# Reading a nanobody interface, one mutation at a time

The target is the excisionase family DNA binding protein from Pseudonocardia, possibly a single domain of it. The binder is a nanobody, numbered sequentially along the chain shown, not by an antibody scheme.

The surface it covers is built mostly from helices, with some loop residues. It mixes greasy side chains (Leu17, Leu18, Leu49, Val52, Leu56), the broad aromatic ring of Trp28, and several arginines (Arg27, Arg33, Arg53, Arg60, Arg61). His19, Val20 and Pro63 lie in the loops. A partner must therefore satisfy both oily and positively charged neighbours.

Structures and verdicts alike come from computation, not from experiment, and whether any of these designs really binds is unknown.

Target sequence: MSGVPDRLLNSSELAELLHVNVKTVQRWVRAGRIRPTMTTPGGQYRFSLDDVREQLGQPRRRPDAD

Starting nanobody: QVQLVESGGGLVRPGGSLRLSCAASGSLSSSIIMGWYRQAPGKQRELVARILGGLIIDYADSVKGRFTISRDNAKNAVYLQMNSLKPEDTAVYYCNAVDIDYPSEQYWGQGTQVTVSS

The two are predicted to dock like this:
């Protein structure tokens, strides 16, 4: 069963699921509200839904922040 | 700026079902996480379920498989379908909203009583 991909969504797919504008997703990333699961070499964001759920459900830890 | 109004609470026998509704008024941004919390007498408030748009974020372990959160974008409403109710589900249930863009601003409803008793 080759070719079954991990469910990584781009910003537009995530925005559609969340019922928000894609620019809202981009703003959340820039403001540090949500981190992408990965960023492609071309700078495009990719999101795992499990990762997004974990980020929204738990406080963020910042080991380098004062 | 956001006002939350819960409804649907009441008295039900063990094994029964209730559906809670929460309507939000005022200006809602699309960045709103909505959810349900509950507080039993003498206990701290605990999370029940949260949703953002079409994405269910989490459920408390004690309600998984029995409760279902859902959201109606057209009506700015969130619902909690509670099945297989147990006496330990007895609590005041509160609707909550928090904007991802302004996370220090949370909104709470006044609460609706759910009582599960013979």
């Amino acid at each position: 069963m080759s070719g079954v991909p991990d469910r990584l969504l781009n910003s537009s797919e995530l925005a559609e699921l969340l019922h928000v504008n894609v620019k809202t997703v981009q703003r959340w990333v820039r403001a540090g509200r949500i981190r992408p699961t990965m960023t492609t070499p071309g700078g495009q964001y990719r999101f795992s839904l499990d990762d997004v759920r974990e980020q929204l459900g738990q406080p963020r830890r910042r080991p380098d922040a004062d | 700026q956001v006002q939350l109004v819960e409804s649907g609470g009441g008295l039900v026998r063990p094994g029964g079902s209730l559906r809670l509704s929460c309507a939000a008024s005022g200006s809602l941004s699309s960045s709103i996480i909505m959810g349900w919390y509950r507080q039993a007498p003498g206990k701290q408030r605990e999370l029940v379920a949260r949703i953002l748009g079409g994405l269910i974020i989490d459920y408390a372990d004690s309600v998984k498989g029995r409760f279902t959160i859902s959201r109606d974008n057209a009506k700015n409403a969130v619902y909690l379908q509670m099945n297989s109710l147990k006496p330990e589900d007895t609590a005041v249930y509160y609707c909550n909203a928090v904007d991802i863009d302004y996370p220090s601003e949370q909104y709470w409803g006044q609460g609706t009583q759910v009582t599960v008793s013979s």

In the starting model, all three binding loops (CDR1, CDR2 and CDR3) reach the target. Each round changes the incumbent, the best design so far, and compares the result with it. A mutation is carried forward only if its design replaces the incumbent.

## Arg50Gln

Arg50, in CDR2, makes a side-chain hydrogen bond to the backbone of the target's Gly57. What happens if it becomes Gln, which is polar but uncharged?

Result: the variant is a much poorer predicted binder, and the incumbent stays. The model finds no reliable placement for Gln50, so there are no new contacts from which to argue a cause.

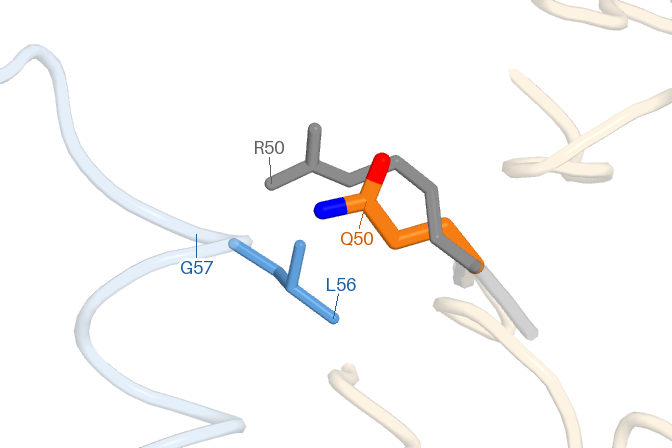
Arg50Gln laid onto the earlier design's pose, with the old side chain gray, the new one orange, and target residues Leu56 and Gly57 blue. Dashes in these pictures mark polar contacts in a single prediction; the discussion ignores those that don't recur across predictions.

## Ser31Gly

Ser31, in CDR1, hydrogen-bonds to the target's Trp28 and rests against it. Can this position do without a side chain altogether, as Gly?

Result: predicted binding is improved, and Ser31Gly joins the incumbent. Yet Gly31 only grazes target residues Val20 and Trp28, the binder's Leu52 no longer rests on Trp28, and Ile100 gives up a backbone hydrogen bond to Arg33. The listed contacts do not explain the gain.

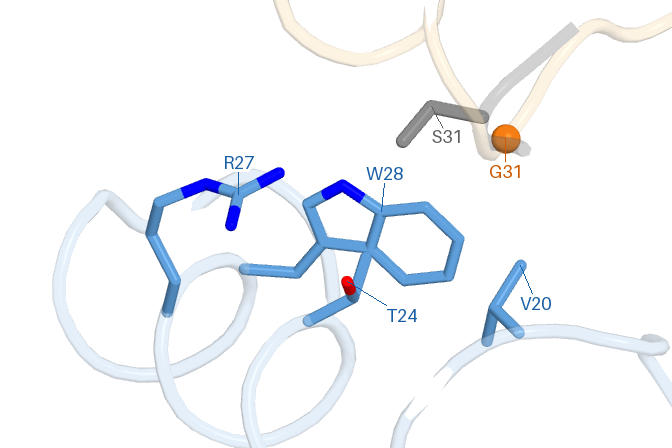
Ser31Gly, shown with target residues Val20, Thr24, Arg27 and Trp28.

## Ile57Leu

Ile57, in CDR2, lies against the target's Leu56. Does it matter if Leu, an equally greasy side chain of the same size, takes over?

Result: predicted binding is essentially unchanged, so the incumbent stays as it is. Leu57 keeps the contact with Leu56, which probably reflects how alike the two side chains are.

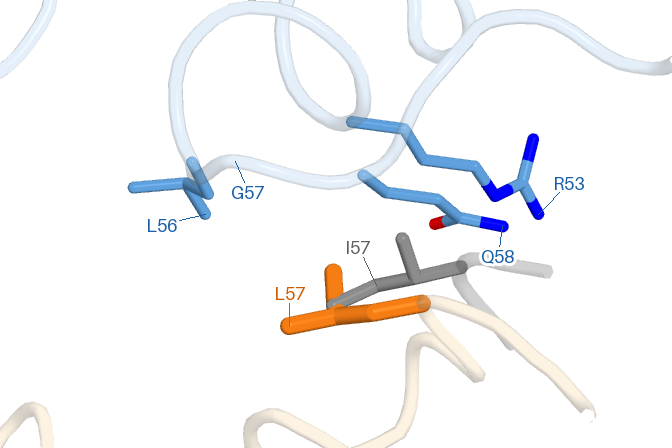
Ile57Leu, shown with target residues Arg53, Leu56, Gly57 and Gln58.

## Arg50Lys/Ile57Leu/Ile100Val

Here three mutations arrive together. Arg50 bonds to the backbone of the target's Gly57 and touches that residue, Ile57 meets Leu56, and Ile100, in CDR3, sits against Trp28 and Arg33. How does the combination compare with the incumbent?

Result: the triple mutant is superior by the score and becomes the incumbent. Lys50 keeps the touch on Gly57 but not the hydrogen bond, Leu57 now reaches Arg53 as well as Leu56, and Val100 holds both of its partners. Leu52 regains Trp28. Since Ile57Leu alone changes little, the gain probably needs at least one of the other two, but which one is unresolved.

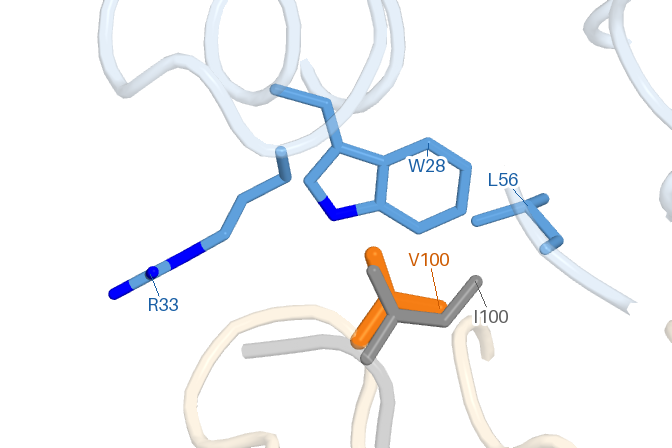
Ile100Val, shown with target residues Trp28, Arg33 and Leu56.

## Val100Asn

Val100, in CDR3, rests on the target's Trp28 and Arg33. Would a polar Asn serve as well there?

Result: the mutation is predicted to be harmful and is dropped. Asn100 still touches Trp28 but loses Arg33. A likely reason is that a polar side chain is a weaker match for the flank of Trp28 than a greasy one.

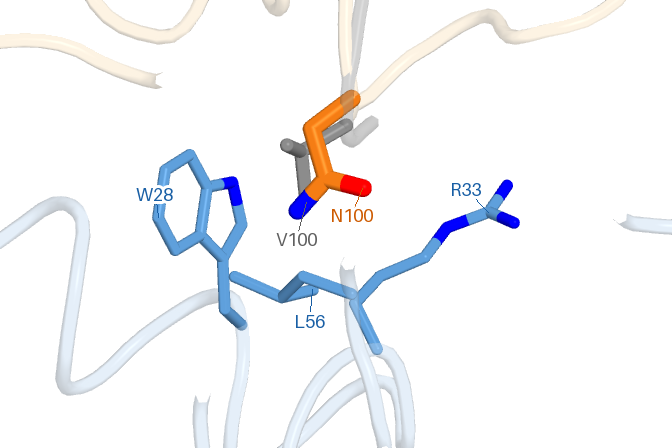
Val100Asn, shown with target residues Trp28, Arg33 and Leu56.

## Ile56Asn

Ile56, in CDR2, meets the target through its own backbone, which hydrogen-bonds to Arg53. If the side chain is not listed as touching anything, is it free to become Asn?

Result: no, the variant is a poorer predicted binder, and the incumbent remains. The backbone hydrogen bond to Arg53 survives, so the contacts leave the loss unexplained.

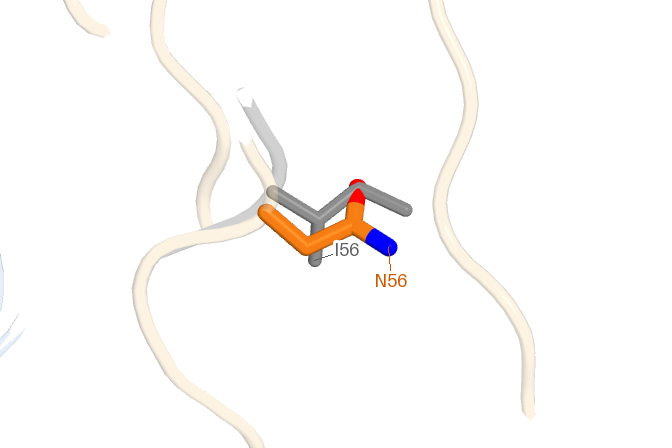
Ile56Asn, with no target residue close enough to be drawn.

## Leu55Ile

Leu55, in CDR2, nestles among the target's Leu17, Leu18, Leu49 and Arg53. Is Ile, with the same atoms arranged differently, an equivalent replacement?

Result: predicted binding is reduced, and Leu55 stays. Ile55 touches the same four residues. Size and greasiness are matched, so the difference may lie in side-chain shape, though the contact list cannot confirm it.

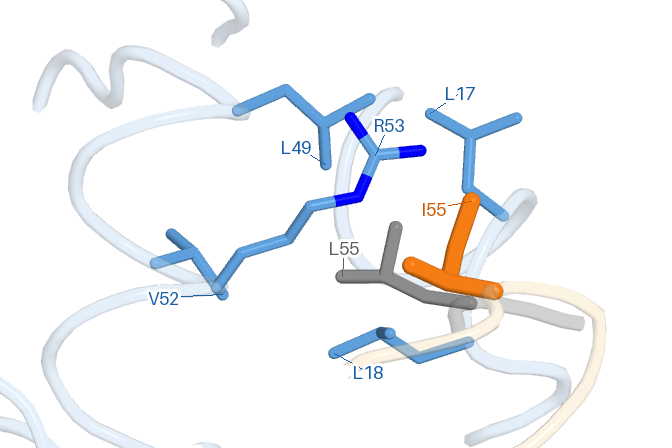
Leu55Ile, shown with target residues Leu17, Leu18, Leu49, Val52 and Arg53.

## Ser30Leu/Leu55Ile/Asp58His

Ser30, in CDR1, touches the target's Val20; Leu55 fills the greasy spot just described; Asp58, in CDR2, only brushes Gly57. What do these three mutations do as a set?

Result: the set is inferior by the score, and none of it is kept. Leu30 moves to His19, His58 settles on Gly57, and the binder's Ile33 gains Leu56, while Ile55 keeps its neighbours. Leu55Ile is already unfavourable alone and may account for the loss; the shares of the other two cannot be separated.

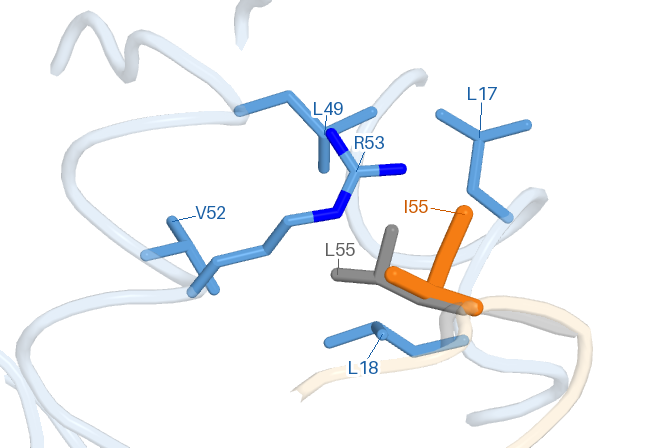
Leu55Ile, shown with target residues Leu17, Leu18, Leu49, Val52 and Arg53.

## Ile56Trp/Asp101Ile/Gln106Tyr

Ile56 offers its backbone to the target's Arg53. Asp101, in CDR3, forms a salt bridge with Arg27, a hydrogen bond to Trp28 and a backbone hydrogen bond to Arg33. Gln106, also in CDR3, skims Pro63. Can larger or greasier residues replace all three?

Result: the combination is a poorer predicted binder, and the incumbent holds. Trp56 gains contact with Arg53, but Ile101 only rests against Trp28 and Arg33, Tyr106 has no lasting contact, and Pro103 loses Arg33. Ile cannot replace the polar links of Asp101, which may contribute, but the round cannot assign blame.

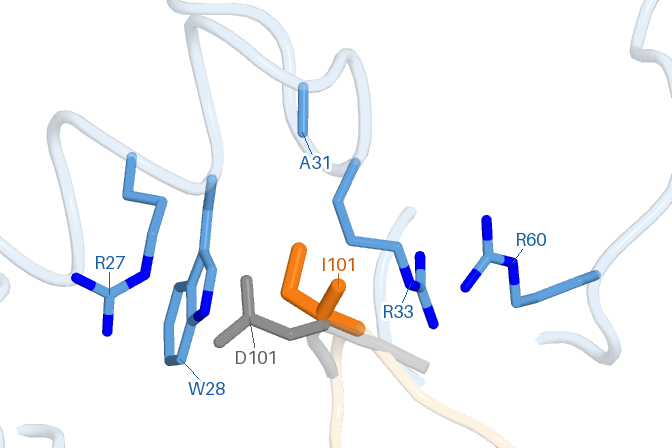
Asp101Ile, shown with target residues Arg27, Trp28, Ala31, Arg33 and Arg60.

## Leu52Met

Leu52, in CDR2, touches the target's Leu18 and Trp28. Does Met, also greasy, do the same job?

Result: the mutation is predicted to be harmful, so Leu52 remains. Met52 keeps both partners, and the binder's Ile33 and Leu57 even gain contacts, with Leu56 and Gly57. Nothing in the contacts accounts for the drop.

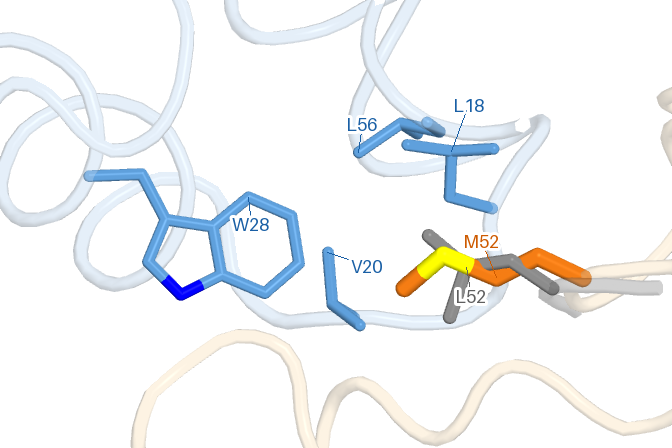
Leu52Met, shown with target residues Leu18, Val20, Trp28 and Leu56.

## Ile33Trp

Ile33, in CDR1, lightly meets the target's Leu56. Would a large aromatic Trp make more of this position?

Result: predicted binding is strongly reduced, and the mutation is rejected. Trp33 does gain a side-chain hydrogen bond to the backbone of Leu56 and a firmer contact with it. Elsewhere, Leu52 loses Trp28 and Asp101 loses its backbone bond to Arg33. The added bulk probably disturbs these neighbours.

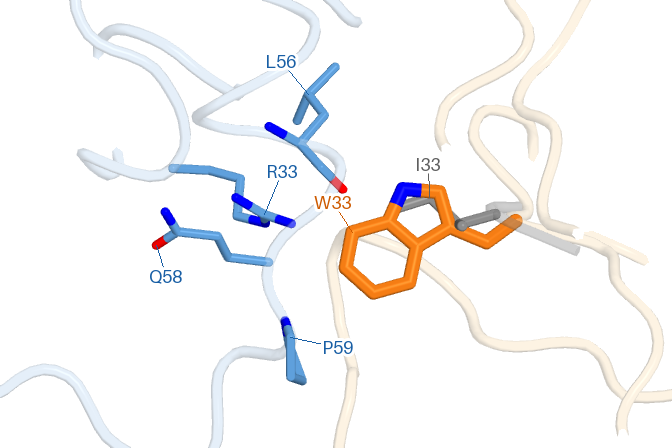
Ile33Trp, shown with target residues Arg33, Leu56, Gln58 and Pro59.

## Ile33Gln

The same Ile33, with its light touch on the target's Leu56, can also be made polar. How does Gln fare?

Result: Gln33 gives a poorer predicted binder, and Ile33 stays. It still meets Leu56 only lightly, while Val100 gains a backbone hydrogen bond to Arg33. A polar side chain may simply suit the greasy Leu56 less well.

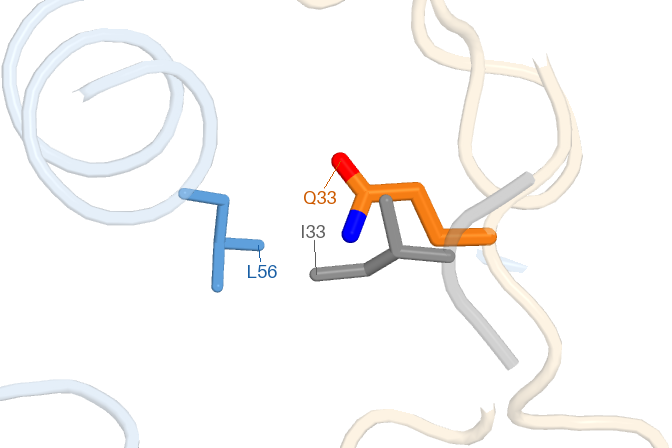
Ile33Gln, shown with target residue Leu56.

## Leu57Gly

Leu57, in CDR2, lies against the target's Arg53 and Leu56. How much of the design's predicted binding survives if that side chain is removed?

Result: the variant is far inferior by the score, and Leu57 is retained. Gly57 merely skims Arg53 and Leu56. Ile33, Leu52 and Leu55 pick up some new contacts, but evidently these do not compensate. The likeliest reason is the lost greasy bulk.

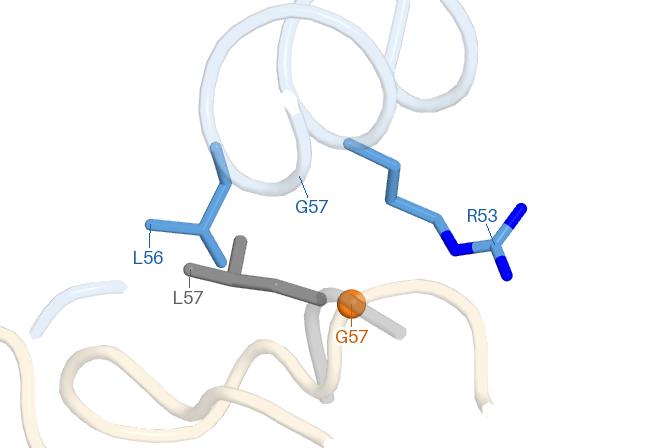
Leu57Gly, shown with target residues Arg53, Leu56 and Gly57.

## Gly53Asn/Pro103Ile/Gln106Trp

Gly53, in CDR2, lightly meets the target's Leu17, Leu18 and His19; Pro103, in CDR3, sits on Arg33; Gln106 grazes Pro63. What follows when all three change?

Result: the trio is a much poorer predicted binder, and the incumbent stays. Asn53 gains a hydrogen bond to the backbone of Leu18, and Trp106 covers Pro59 and Pro63, but Ile103 has no steady contact. The binder's Gly54 also loses its backbone-to-backbone hydrogen bond with Leu17. Which mutation does the damage is unclear from this round.

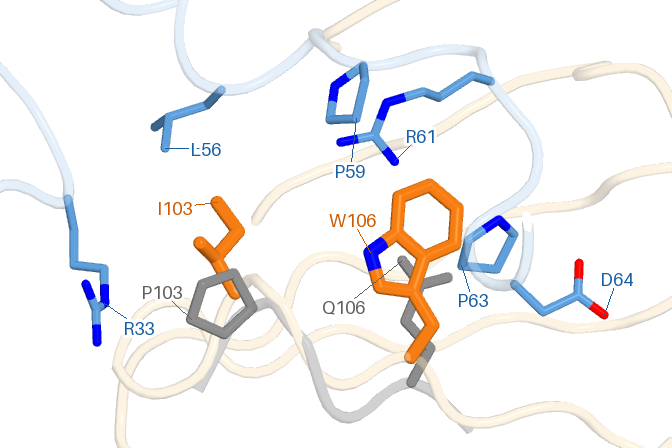
Gln106Trp and Pro103Ile, shown with target residues Arg33, Leu56, Pro59, Arg61, Pro63 and Asp64.

## Gly53Asn

Now Gly53Asn stands alone, at the position that lightly touches the target's Leu17, Leu18 and His19. Is it harmless without its companions?

Result: it is predicted to be very harmful by itself, and Gly53 stays. Asn53 again bonds to the backbone of Leu18, and again Gly54 loses Leu17; Leu52 also loses Trp28. A side chain where Gly has none probably disturbs this closely fitted loop.

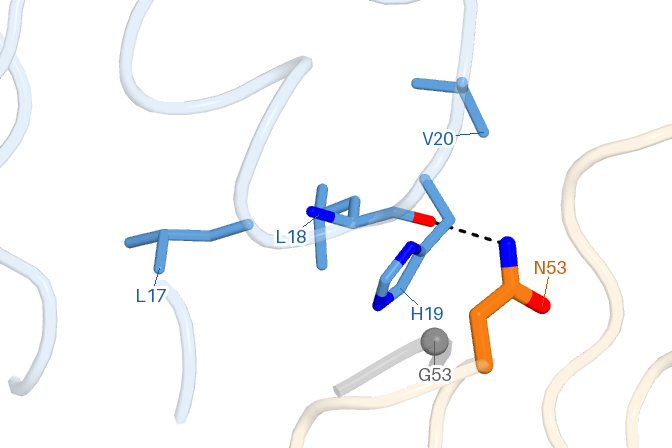
Gly53Asn, shown with target residues Leu17, Leu18, His19 and Val20.

## Asp101Ser

Asp101 has its salt bridge with the target's Arg27, its hydrogen bond to Trp28 and its backbone bond to Arg33. How much depends on the negative charge that Ser lacks?

Result: rather little, it seems, since predicted binding is about the same; the incumbent is kept. The salt bridge disappears and Val100 loses Arg33, but Ser101 preserves both hydrogen bonds, which may be what keeps the mutation harmless.

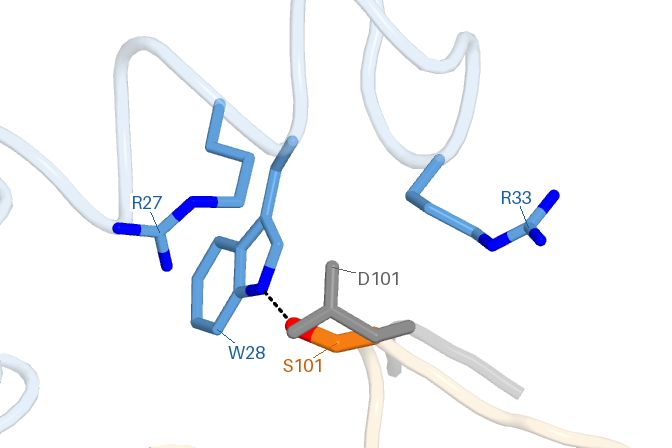
Asp101Ser, shown with target residues Arg27, Trp28 and Arg33.

## Lys50Ile

Lys50, in CDR2, rests on the target's Gly57, in a region that also holds Arg60 and Arg61. What does a greasy, uncharged Ile do here?

Result: it makes a better predicted binder and becomes part of the incumbent. Ile50 touches Gly57 and Arg60, Leu47 reaches Arg61, and Asp58 forms a salt bridge with Arg61. Removing a positive charge near these arginines, and putting greasy bulk in its place, plausibly helps.

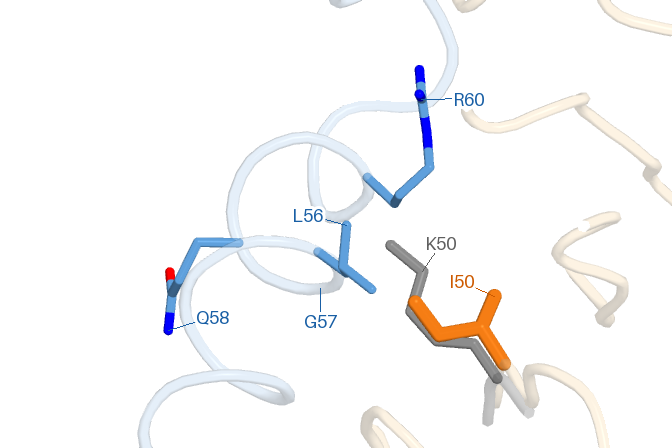
Lys50Ile, shown with target residues Leu56, Gly57, Gln58 and Arg60.

## Leu52Phe/Pro103Tyr/Ser104Arg

Leu52 touches the target's Leu18 and Trp28, Pro103 touches Arg33, and Ser104, in CDR3, has no steady partner. Do three bulkier residues improve on them?

Result: predicted binding is greatly reduced, and all three are discarded. Phe52 adds Leu56 to its contacts, but Tyr103 and Arg104 find no steady ones. Tyr37 loses its hydrogen bond to the backbone of Arg60 and its contact with Pro63, and Leu47 loses Arg61. Excess bulk is a possible cause, but the mutations are not separated.

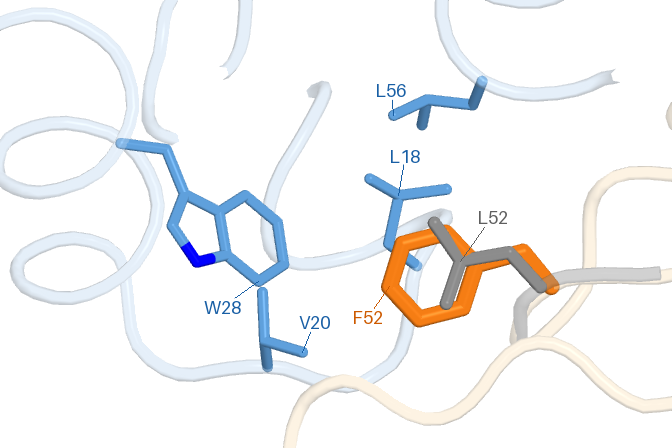
Leu52Phe, shown with target residues Leu18, Val20, Trp28 and Leu56.

## Gly53Tyr/Leu57Ser/Tyr59Asn

Gly53 skims the target's Leu17, Leu18 and His19, Leu57 lies on Arg53 and Leu56, and Tyr59, also in CDR2, brushes Arg61. Can the loop absorb all three mutations?

Result: the variant is far inferior by the score, and the incumbent stands. The model offers no dependable placement for the new residues, so contacts cannot explain the result. It does fit the earlier losses when Gly53 gains a side chain or Leu57 loses its own.

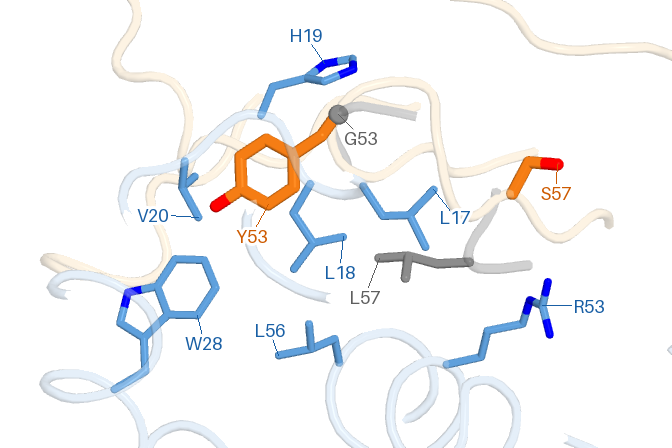
Gly53Tyr and Leu57Ser laid onto the earlier design's pose, shown with target residues Leu17, Leu18, His19, Val20, Trp28, Arg53 and Leu56.

## The design that remains

The overall best is the incumbent formed by Lys50Ile. Relative to the start it carries Ser31Gly, Arg50Ile, Ile57Leu and Ile100Val, and it is a much better predicted binder with a confidently modelled interface.

Final nanobody: QVQLVESGGGLVRPGGSLRLSCAASGSLSSGIIMGWYRQAPGKQRELVAIILGGLILDYADSVKGRFTISRDNAKNAVYLQMNSLKPEDTAVYYCNAVDVDYPSEQYWGQGTQVTVSS

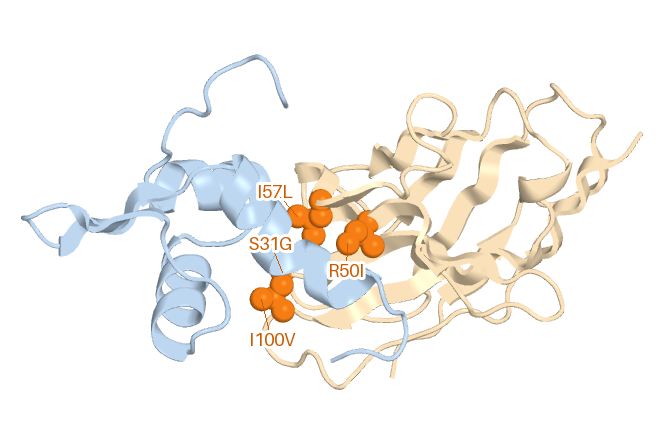
The whole final complex, with the target pale blue, the binder pale orange, and the side chains that differ from the start shown as orange spheres.

## What this target wants from a binder

The predictions favor a greasy CDR2 fitted closely to the target's helices. Leu55 belongs among Leu17, Leu18, Leu49 and Arg53, and even Ile is poorer there. Leu52 suits Leu18 and Trp28 better than Met does. Position 57 accepts Ile or Leu against Leu56, but not Gly. Position 56 prefers Ile to Asn, for reasons the contacts do not show.

Position 50, near Gly57 and Arg60, does best with Ile; Gln is much poorer, and Lys was tried only in company. Gly53 should stay bare, since Asn alone is very harmful, and its neighbour Gly54 pairs with the backbone of Leu17.

In CDR1, Gly is preferred to Ser at 31, while 33 favors Ile over both bulky Trp and polar Gln. In CDR3, position 100 wants a greasy residue such as Val against Trp28 and Arg33, not Asn. Position 101 tolerates Asp or Ser, so hydrogen bonding there may matter more than the salt bridge with Arg27; Ile was tested only in a losing combination.

Asp58, which pairs with Arg61, and Pro103, which meets Arg33, are worth keeping for now, though no round isolates either. Above all, avoid judging by contacts alone: several mutations here keep or add them and are still predicted to bind less well.